Minibinder design against an AsnC family transcriptional regulator

The target is an AsnC family transcriptional regulator from Alphaproteobacteria.

Target sequence: MRCVFVQVRCQPGKTYEVADAIYDREVVSELYSTSGDYDLLAKVYVPDDADVGHFLTQALFDIPGISRTLTTMTFKAF

Starting binder: DKEKYFYLTFTIYSKKTKEEKTLKVEGIRSGSTIILSLQIDAEIIKDDPDILGQIINKIKSFAEDLGASLTITIDHEGGKYYITAEIKIEQ

Structure prediction before any mutation:
């Protein structure tokens, strides 16, 4: 398992609905409410043997009520 | 340090159309840092979710060939994915 961080901006009035949907996906270890340009910060588990792009697309990116996501991934050099 | 601009192409495979697609990637090198940037319509990713993984894997391979650390940022807004990679070549 490795963790990926996703910042989420929600459509007006949709933040609680989006947060509930994220929790229901059962792939989030931590979900925080944030201020500024984004409303939520999700810490997402990705299985080591999973394709990260495919996993995120099916798990998070299609949730209704999201207006923007920013996903950050870091990989060590050899 | 002067910035050097360049282009790459990534070839990806669409399972939906069973054809290869070519994506143009913009690159900027400043010293030991390379920034790669590309965009792709979100509808293409929705129709074929494996494409995003292929893009990520191409970027990972590019950085590994250079022995570099890599940060990938995926910005999904306005019906598009904007993918940026920061590649730092260790000295």
């Amino acid at each position: 398992m490795r963790c990926v961080f996703v910042q989420v901006r929600c459509q007006p009035g949709k933040t609680y609905e989006v947060a509930d949907a994220i929790y229901d996906r059962e792939v989030v270890s931590e979900l925080y409410s944030t201020s500024g340009d984004y409303d939520l910060l999700a810490k997402v588990y990705v299985p080591d043997d999973a394709d990260v792009g495919h996993f995120l697309t099916q798990a998070l990116f299609d949730i209704p009520g999201i207006s923007r996501t920013l996903t950050t991934m870091t990989f060590k050099a050899f | 340090d002067k910035e050097k601009y360049f282009y790459l192409t990534f070839t990806i495979y669409s399972k939906k159309t069973k054809e290869e697609k070519t994506l143009k990637v913009e690159g900027i090198r400043s010293g030991s840092t390379i920034i790669l940037s590309l965009q792709i319509d979100a509808e293409i990713i929705k129709d074929d979710p494996d494409i995003l993984g292929q893009i990520i894997n191409k970027i990972k391979s590019f950085a590994e060939d250079l022995g570099a650390s890599l940060t990938i940022t995926i910005d999904h807004e306005g019906g598009k994915y904007y993918i940026t990679a920061e590649i730092k070549i260790e000295q």

All structures and outcomes here are computed predictions, and none has been checked by experiment.

The Lys4Ile/Ala68Gly/His76Arg/Ile89Lys variant probably binds about as well as the starting design, which remains the reference. Binder His76 pairs through its backbone with target Thr69. In a shifted pose, Arg76 pairs with target Ser67 instead, lies against Ile66 and hydrogen bonds to the backbone of Phe61 and Ile63. Binder Gly68 gains a backbone bond to target Phe75, while positions 4 and 89 stay off the interface. Binder Pro49 loses its packing on the target's helix, so gains and losses may cancel.

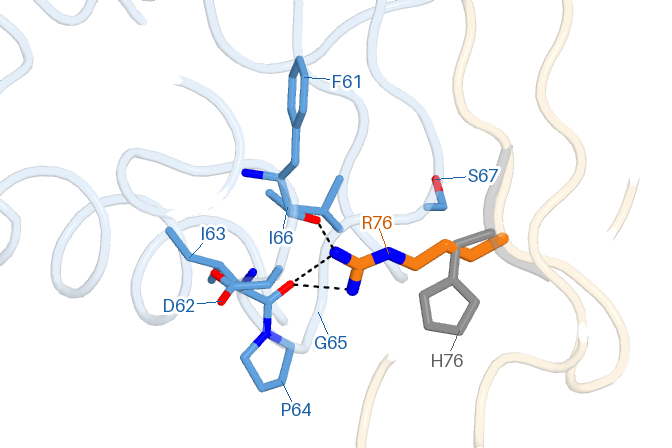
His76Arg near target Phe61, Ile63, Ile66 and Ser67, with the old binder laid onto the new pose, the old side chain gray, the new one orange and target residues blue. Throughout, dashed lines are the polar contacts of just the one model drawn; a bond that most other predictions lack is treated as absent in the text.

The sequence containing Ile45Val/Ser69Ala is predicted to bind with unchanged tightness. In the binder's first helix, valine reaches target Thr57 as isoleucine does. Binder residue 69 only grazes the target around Phe75 and Ala77, with or without its hydroxyl. The reference stays.

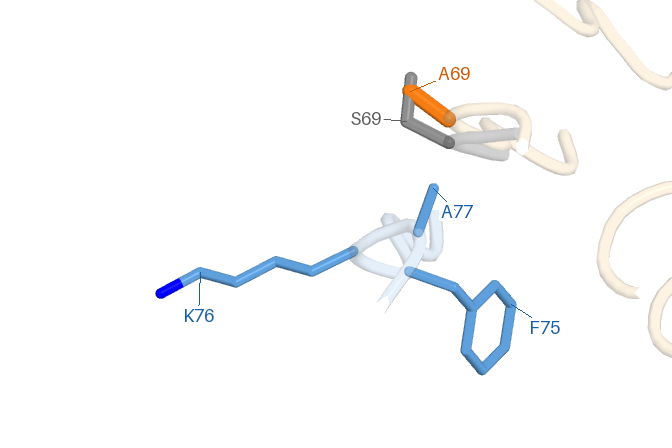
Ser69Ala beside target Phe75, Lys76 and Ala77.

Predicted affinity after Leu52Lys/Lys60Asn/Glu77Ala/Glu90Asp stands level with the reference, and the swaps are dropped. The pose shifts, and binder residue 52 trades packing on target Gly53 for a hydrogen bond to the Phe61 backbone. Asn60 removes a positive charge near target Arg2 but gives up packing on Phe75. Binder Ala77 loses the glutamate's salt bridges to target Arg9 and Arg68, and Asp90 loses a faint contact. Either those bridges are worth little or the new pose compensates.

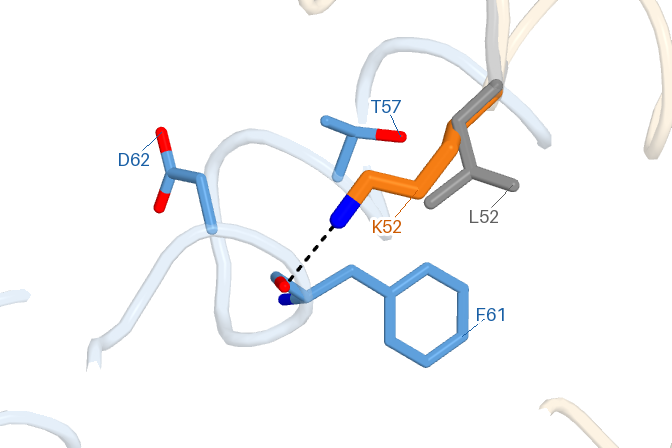
Leu52Lys near target Thr57, Phe61 and Asp62, with the old binder laid onto the new pose.

Asp50Ser/Leu52His/Leu70Ser/His76Thr weakens predicted binding and is set aside. The complex cannot be placed reliably, so only the old contacts are known. Binder Asp50 hydrogen bonds to target His54 and Leu52 rests on Gly53, while binder Leu70 and His76 pair with target Phe75 and Thr69. The swaps disturb the binder's helix and both ends of its pairing strand at once, and none can be singled out.

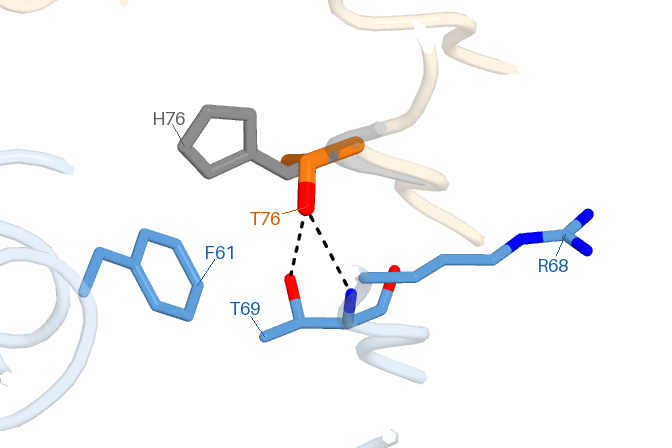
His76Thr with target Phe61, Arg68 and Thr69.

For Leu52Val/Glu77Lys/Glu90Asp, the computed call is worse, and the reference holds. Again no dependable pose emerges. Lys77 puts a positive charge where the glutamate pairs with target Arg9 and Arg68, making repulsion a plausible cause. Valine is also shorter than the leucine covering target Gly53 and less suited to a helix. Binder position 90 has little contact to lose.

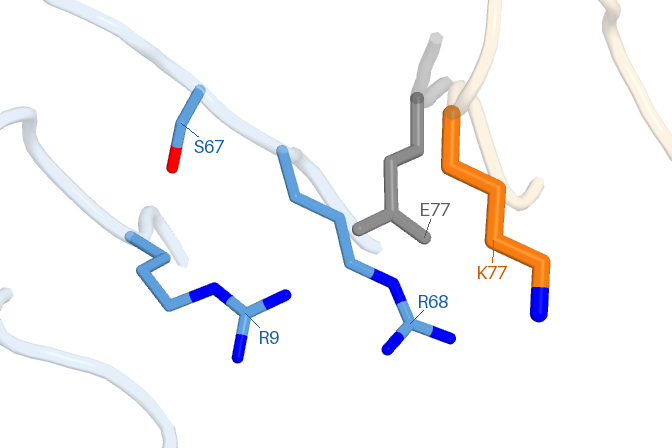
Glu77Lys with target Arg9, Ser67 and Arg68.

With His76Arg/Glu77Phe applied, binding is presumably enhanced, and this variant becomes the reference. Arg76 keeps the backbone pairing with target Thr69 and adds packing on Phe61. Binder Phe77 gives up the salt bridges but lies against target Arg68, whose flat, charged group suits an aromatic ring. Binder Ser69 also settles against target Ala77. The first variant carries Arg76 without a net predicted gain, so the ring or the combination may be what matters.

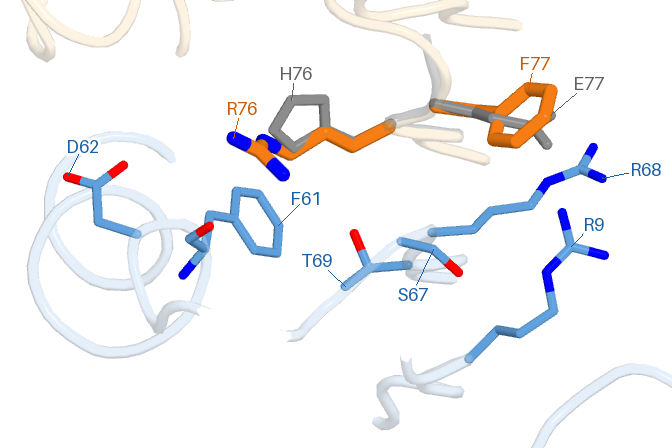
His76Arg/Glu77Phe with target Arg9, Phe61, Arg68 and Thr69.

The Asp50Ser/Leu70Ala/Thr71Ile variant probably binds better, and all three swaps carry forward. Binder Ile71 packs against target Thr74, which the threonine only brushes, and its branched, nonpolar side chain suits a strand. That may outweigh the losses: Ser50 drops the hydrogen bond to target His54, and Ala70 keeps its backbone bond to Phe75 without the leucine's packing. Binder Ser69 and Ile74 also lose packing. The individual contributions are unresolved.

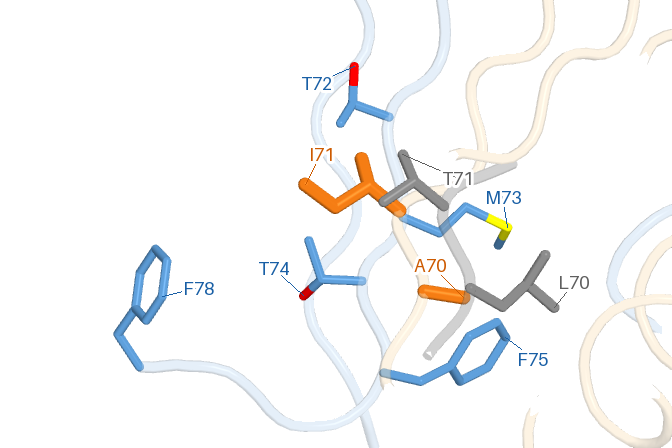
Leu70Ala/Thr71Ile with target Thr72, Met73, Thr74, Phe75 and Phe78.

The sequence containing Gln39Ser/Leu66Glu/Ser69Asp is expected to bind more loosely and is not kept. Binder Asp69 moves from the serine's light touch to packing on target Lys76, and positions 39 and 66 have no lasting target contact before or after. The contacts do not explain the loss. One possibility is that replacing a helix leucine with a charge unsettles the binder's own fold.

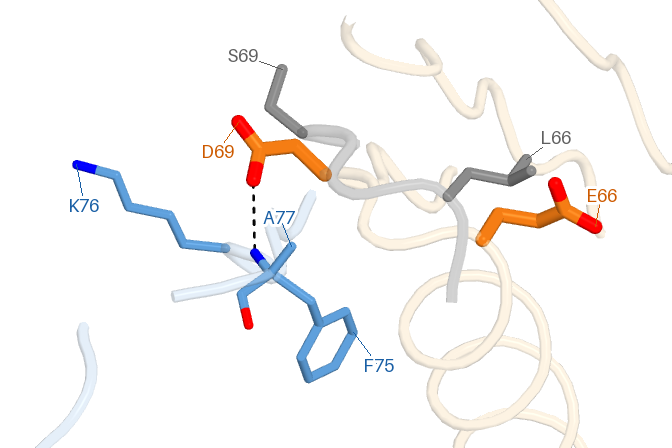
Leu66Glu/Ser69Asp with target Phe75, Lys76 and Ala77.

Modelled affinity after Ala70Ser stands level with the reference, which keeps its alanine. Both residues make the same backbone hydrogen bond to target Phe75, and the hydroxyl adds no contact. This position appears to work mainly through its backbone.

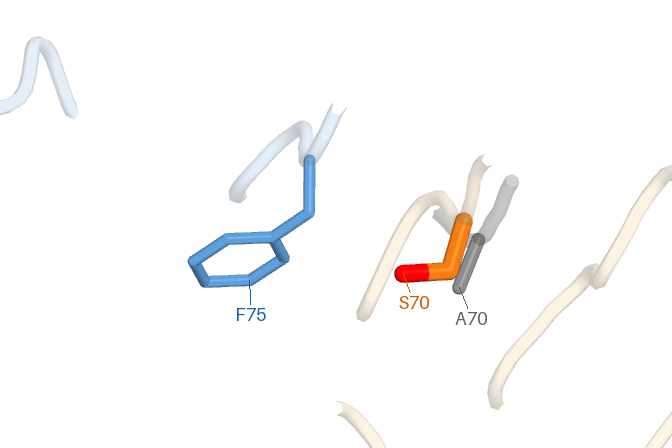
Ala70Ser beside target Phe75.

Ile72Arg sharply weakens predicted binding and is discarded. Binder Ile72 sits in the middle of the pairing strand, bonded to the backbone of target Met73 and packed against Met73 and Phe75. With arginine, no reliable pose is found. A long, charged side chain probably cannot be accommodated in this hydrophobic patch, and since the swap comes alone, the loss belongs to it.

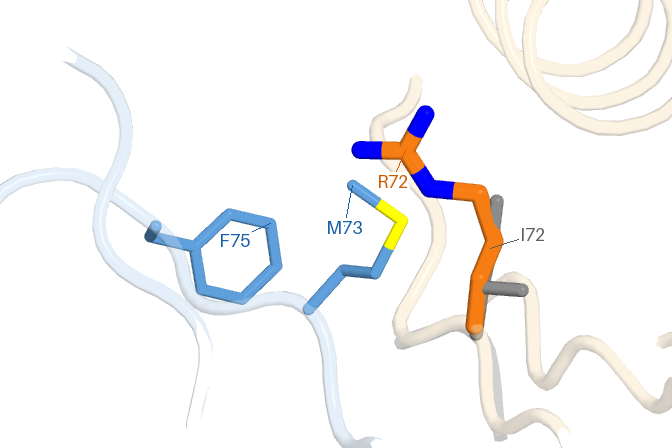
Ile72Arg with target Met73 and Phe75.

For Ile56Val, the computed call is better, making it the new reference. From the binder's second helix, isoleucine packs on target Met73, whereas valine contacts both Met73 and Phe75. Removing a methyl group seems to let the helix fit more snugly against the patch that binder Ile72 also uses.

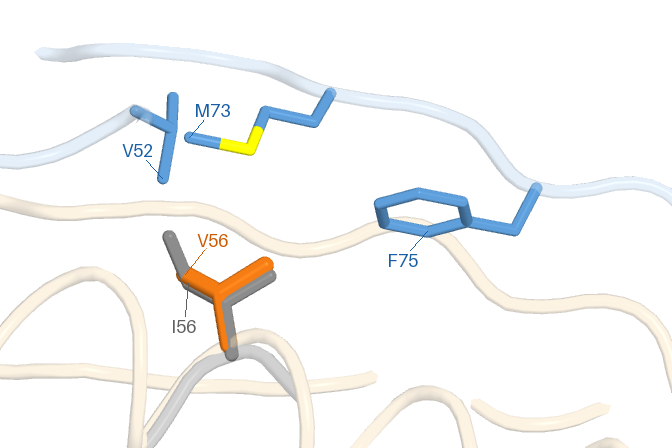
Ile56Val with target Val52, Met73 and Phe75.

With Ser50Arg/Thr73Ile/Ile74Leu/Phe77Trp applied, binding is presumably maintained, and the reference stays. Binder Arg50 now rests against target Asp51, and Ile73 against target Leu70. Leu74 keeps the backbone bond to target Thr71 and adds packing on Thr71 and Met73. Trp77 lies on target Arg68 as phenylalanine does, while binder Pro49 loses Gly53. The extra packing brings no net predicted benefit.

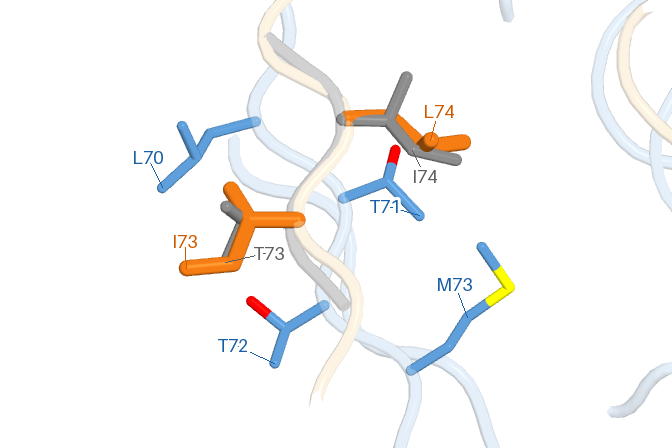
Thr73Ile/Ile74Leu with target Leu70, Thr71, Thr72 and Met73.

The Phe62Tyr/Phe77Asp/Tyr81Phe variant probably binds far worse and is dropped. Binder Asp77 stays against target Arg68 and forms a salt bridge with it, but that may be a poor substitute for an aromatic ring. Phe81 still packs on target Phe61 without the tyrosine hydroxyl, binder position 62 remains off the interface, and Pro49 loses target Gly53. These modest contact changes do not clearly account for so large a loss.

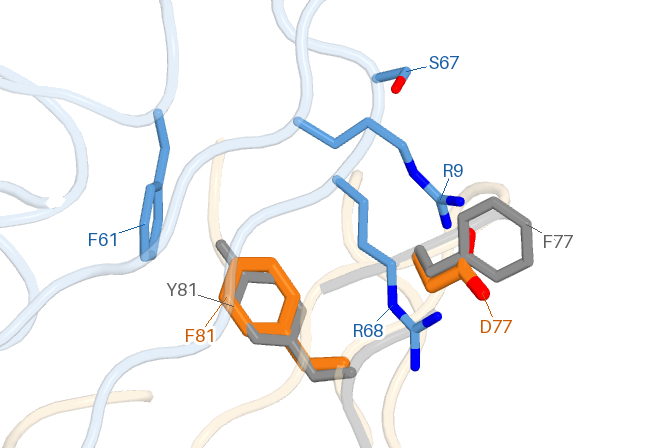
Phe77Asp/Tyr81Phe with target Arg9, Phe61, Ser67 and Arg68.

The sequence containing Val56Ile/Ala68Ser/Ser69Arg/Tyr81Phe is predicted to bind much more loosely, so the reference holds. Ile56 reverses a favorable swap and loses target Phe75. Binder Ser68 loses the alanine's faint contacts, residue 69 moves from target Lys76 to Phe75, and Phe81 stays on Phe61. Binder Pro49 and Ile71 also lose their packing. Tyr81Phe is shared with the previous variant, which casts suspicion on removing the hydroxyl, though it is never tested alone.

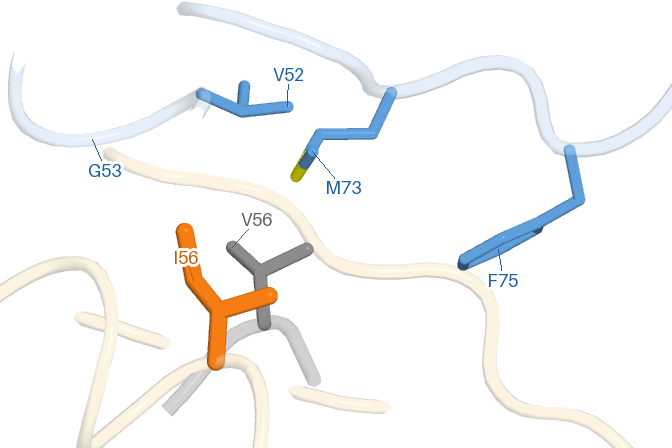
Val56Ile with target Val52, Gly53, Met73 and Phe75.

Predicted affinity after Lys2Pro/Gly67Lys/Gly78Ala/Glu90Gln stands above that of the reference, and these loop swaps carry forward. Binder Gln90 packs on target Phe78, where the glutamate has no stable contact, and Ala78 lightly touches target Ser67. Pro2 and Lys67 make no lasting contact, the latter losing glycine's brush with target Ala77, and binder Ser69 comes off Lys76. The new packing may help, as may stiffer loops from adding proline and replacing glycines.

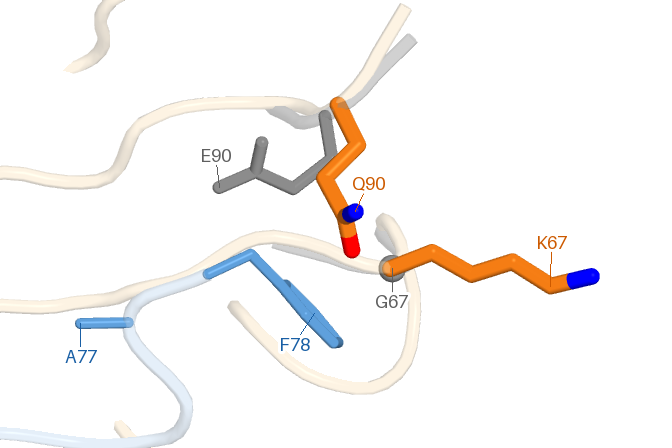
Gly67Lys/Glu90Gln with target Ala77 and Phe78.

Asp75Glu/Arg76Gln greatly weakens predicted binding and is not kept. Binder Glu75 preserves the aspartate's salt bridge to target Arg68 and its packing on Leu70. Gln76 still packs on target Phe61 and pairs with Thr69, adding a hydrogen bond there, but loses the bond that arginine makes to the Phe61 backbone in the reference. Binder Val56 gains contact with target Val52. Losing arginine's reach and charge is a plausible cause, although the longer acid at 75 could contribute.

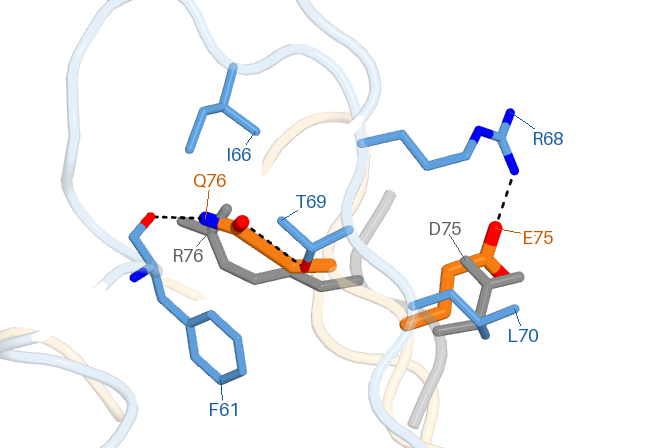
Asp75Glu/Arg76Gln with target Phe61, Ile66, Arg68, Thr69 and Leu70.

For Ser69Asp, the computed call is no difference, and serine stays. The aspartate turns a glancing contact into packing on target Lys76 and a hydrogen bond to the Ala77 backbone, and binder Thr73 gains target Leu70. Its neutrality here suggests that the earlier loss with Gln39Ser/Leu66Glu/Ser69Asp comes from the other swaps, though the background differs.

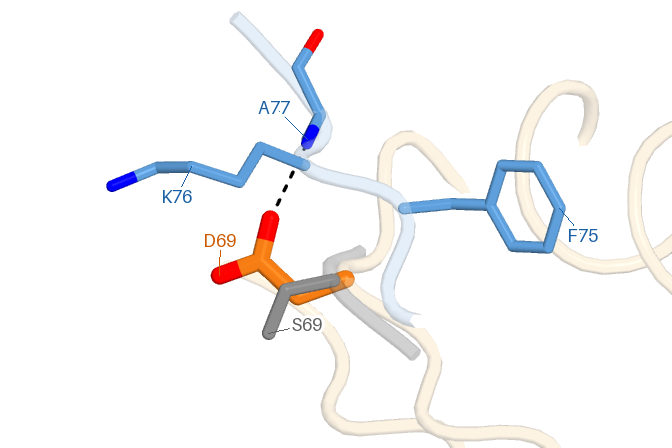
Ser69Asp with target Phe75, Lys76 and Ala77.

With Gln91Asn applied, binding is presumably maintained, and the reference is unchanged. Neither amide makes a persistent target contact from the binder's C-terminus, so shortening the side chain has little to affect.

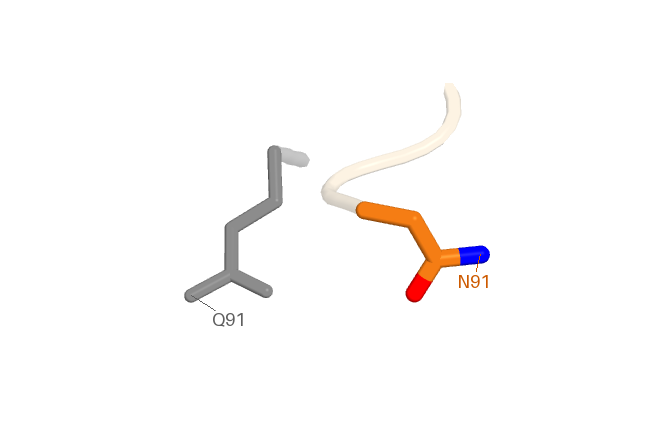
Gln91Asn, with no target residue close enough to be drawn.

The best design carries Lys2Pro/Asp50Ser/Ile56Val/Gly67Lys/Leu70Ala/Thr71Ile/His76Arg/Glu77Phe/Gly78Ala/Glu90Gln. It is predicted to bind far better than the starting design, with a confidently modelled interface.

Final binder: DPEKYFYLTFTIYSKKTKEEKTLKVEGIRSGSTIILSLQIDAEIIKDDPSILGQIVNKIKSFAEDLKASAIITIDRFAGKYYITAEIKIQQ

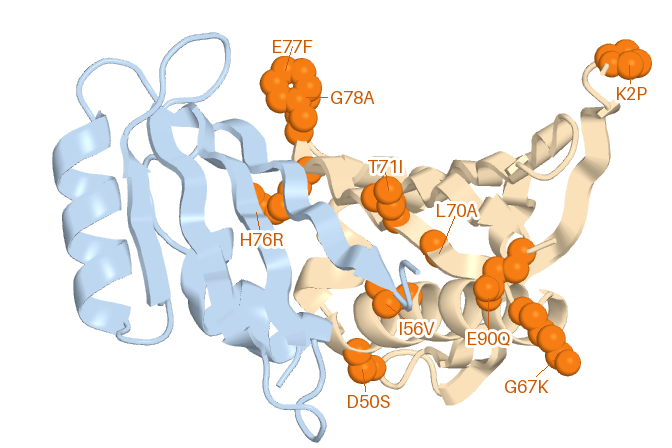
The final complex, with the target pale blue, the binder pale orange and side chains that differ from the start as orange spheres.

The predictions favor a binder that extends the target's sheet, with backbone bonds from binder positions 70, 72, 74 and 76 to target Phe75, Met73, Thr71 and Thr69. The hydrophobic patch at target Met73 and Phe75 is best served by isoleucine at 72 and valine at 56. Alanine or serine is enough at 70, and isoleucine at 71 covers target Thr74. Binder Pro49 and Leu52 rest on the target's helix at Gly53, while Lys60 and Gln90 reach target Phe75 and Phe78.

Around target Phe61 and Arg68, the predictions favor aspartate at binder position 75, arginine at 76, an aromatic ring at 77 and tyrosine at 81, though these preferences come from combined swaps. The clearest thing to avoid is arginine at 72. Lysine or aspartate at 77, glutamine at 76, phenylalanine at 81 and glutamate at 66 are suspect on less direct evidence. Added salt bridges or peripheral contacts do not by themselves assure better predicted binding.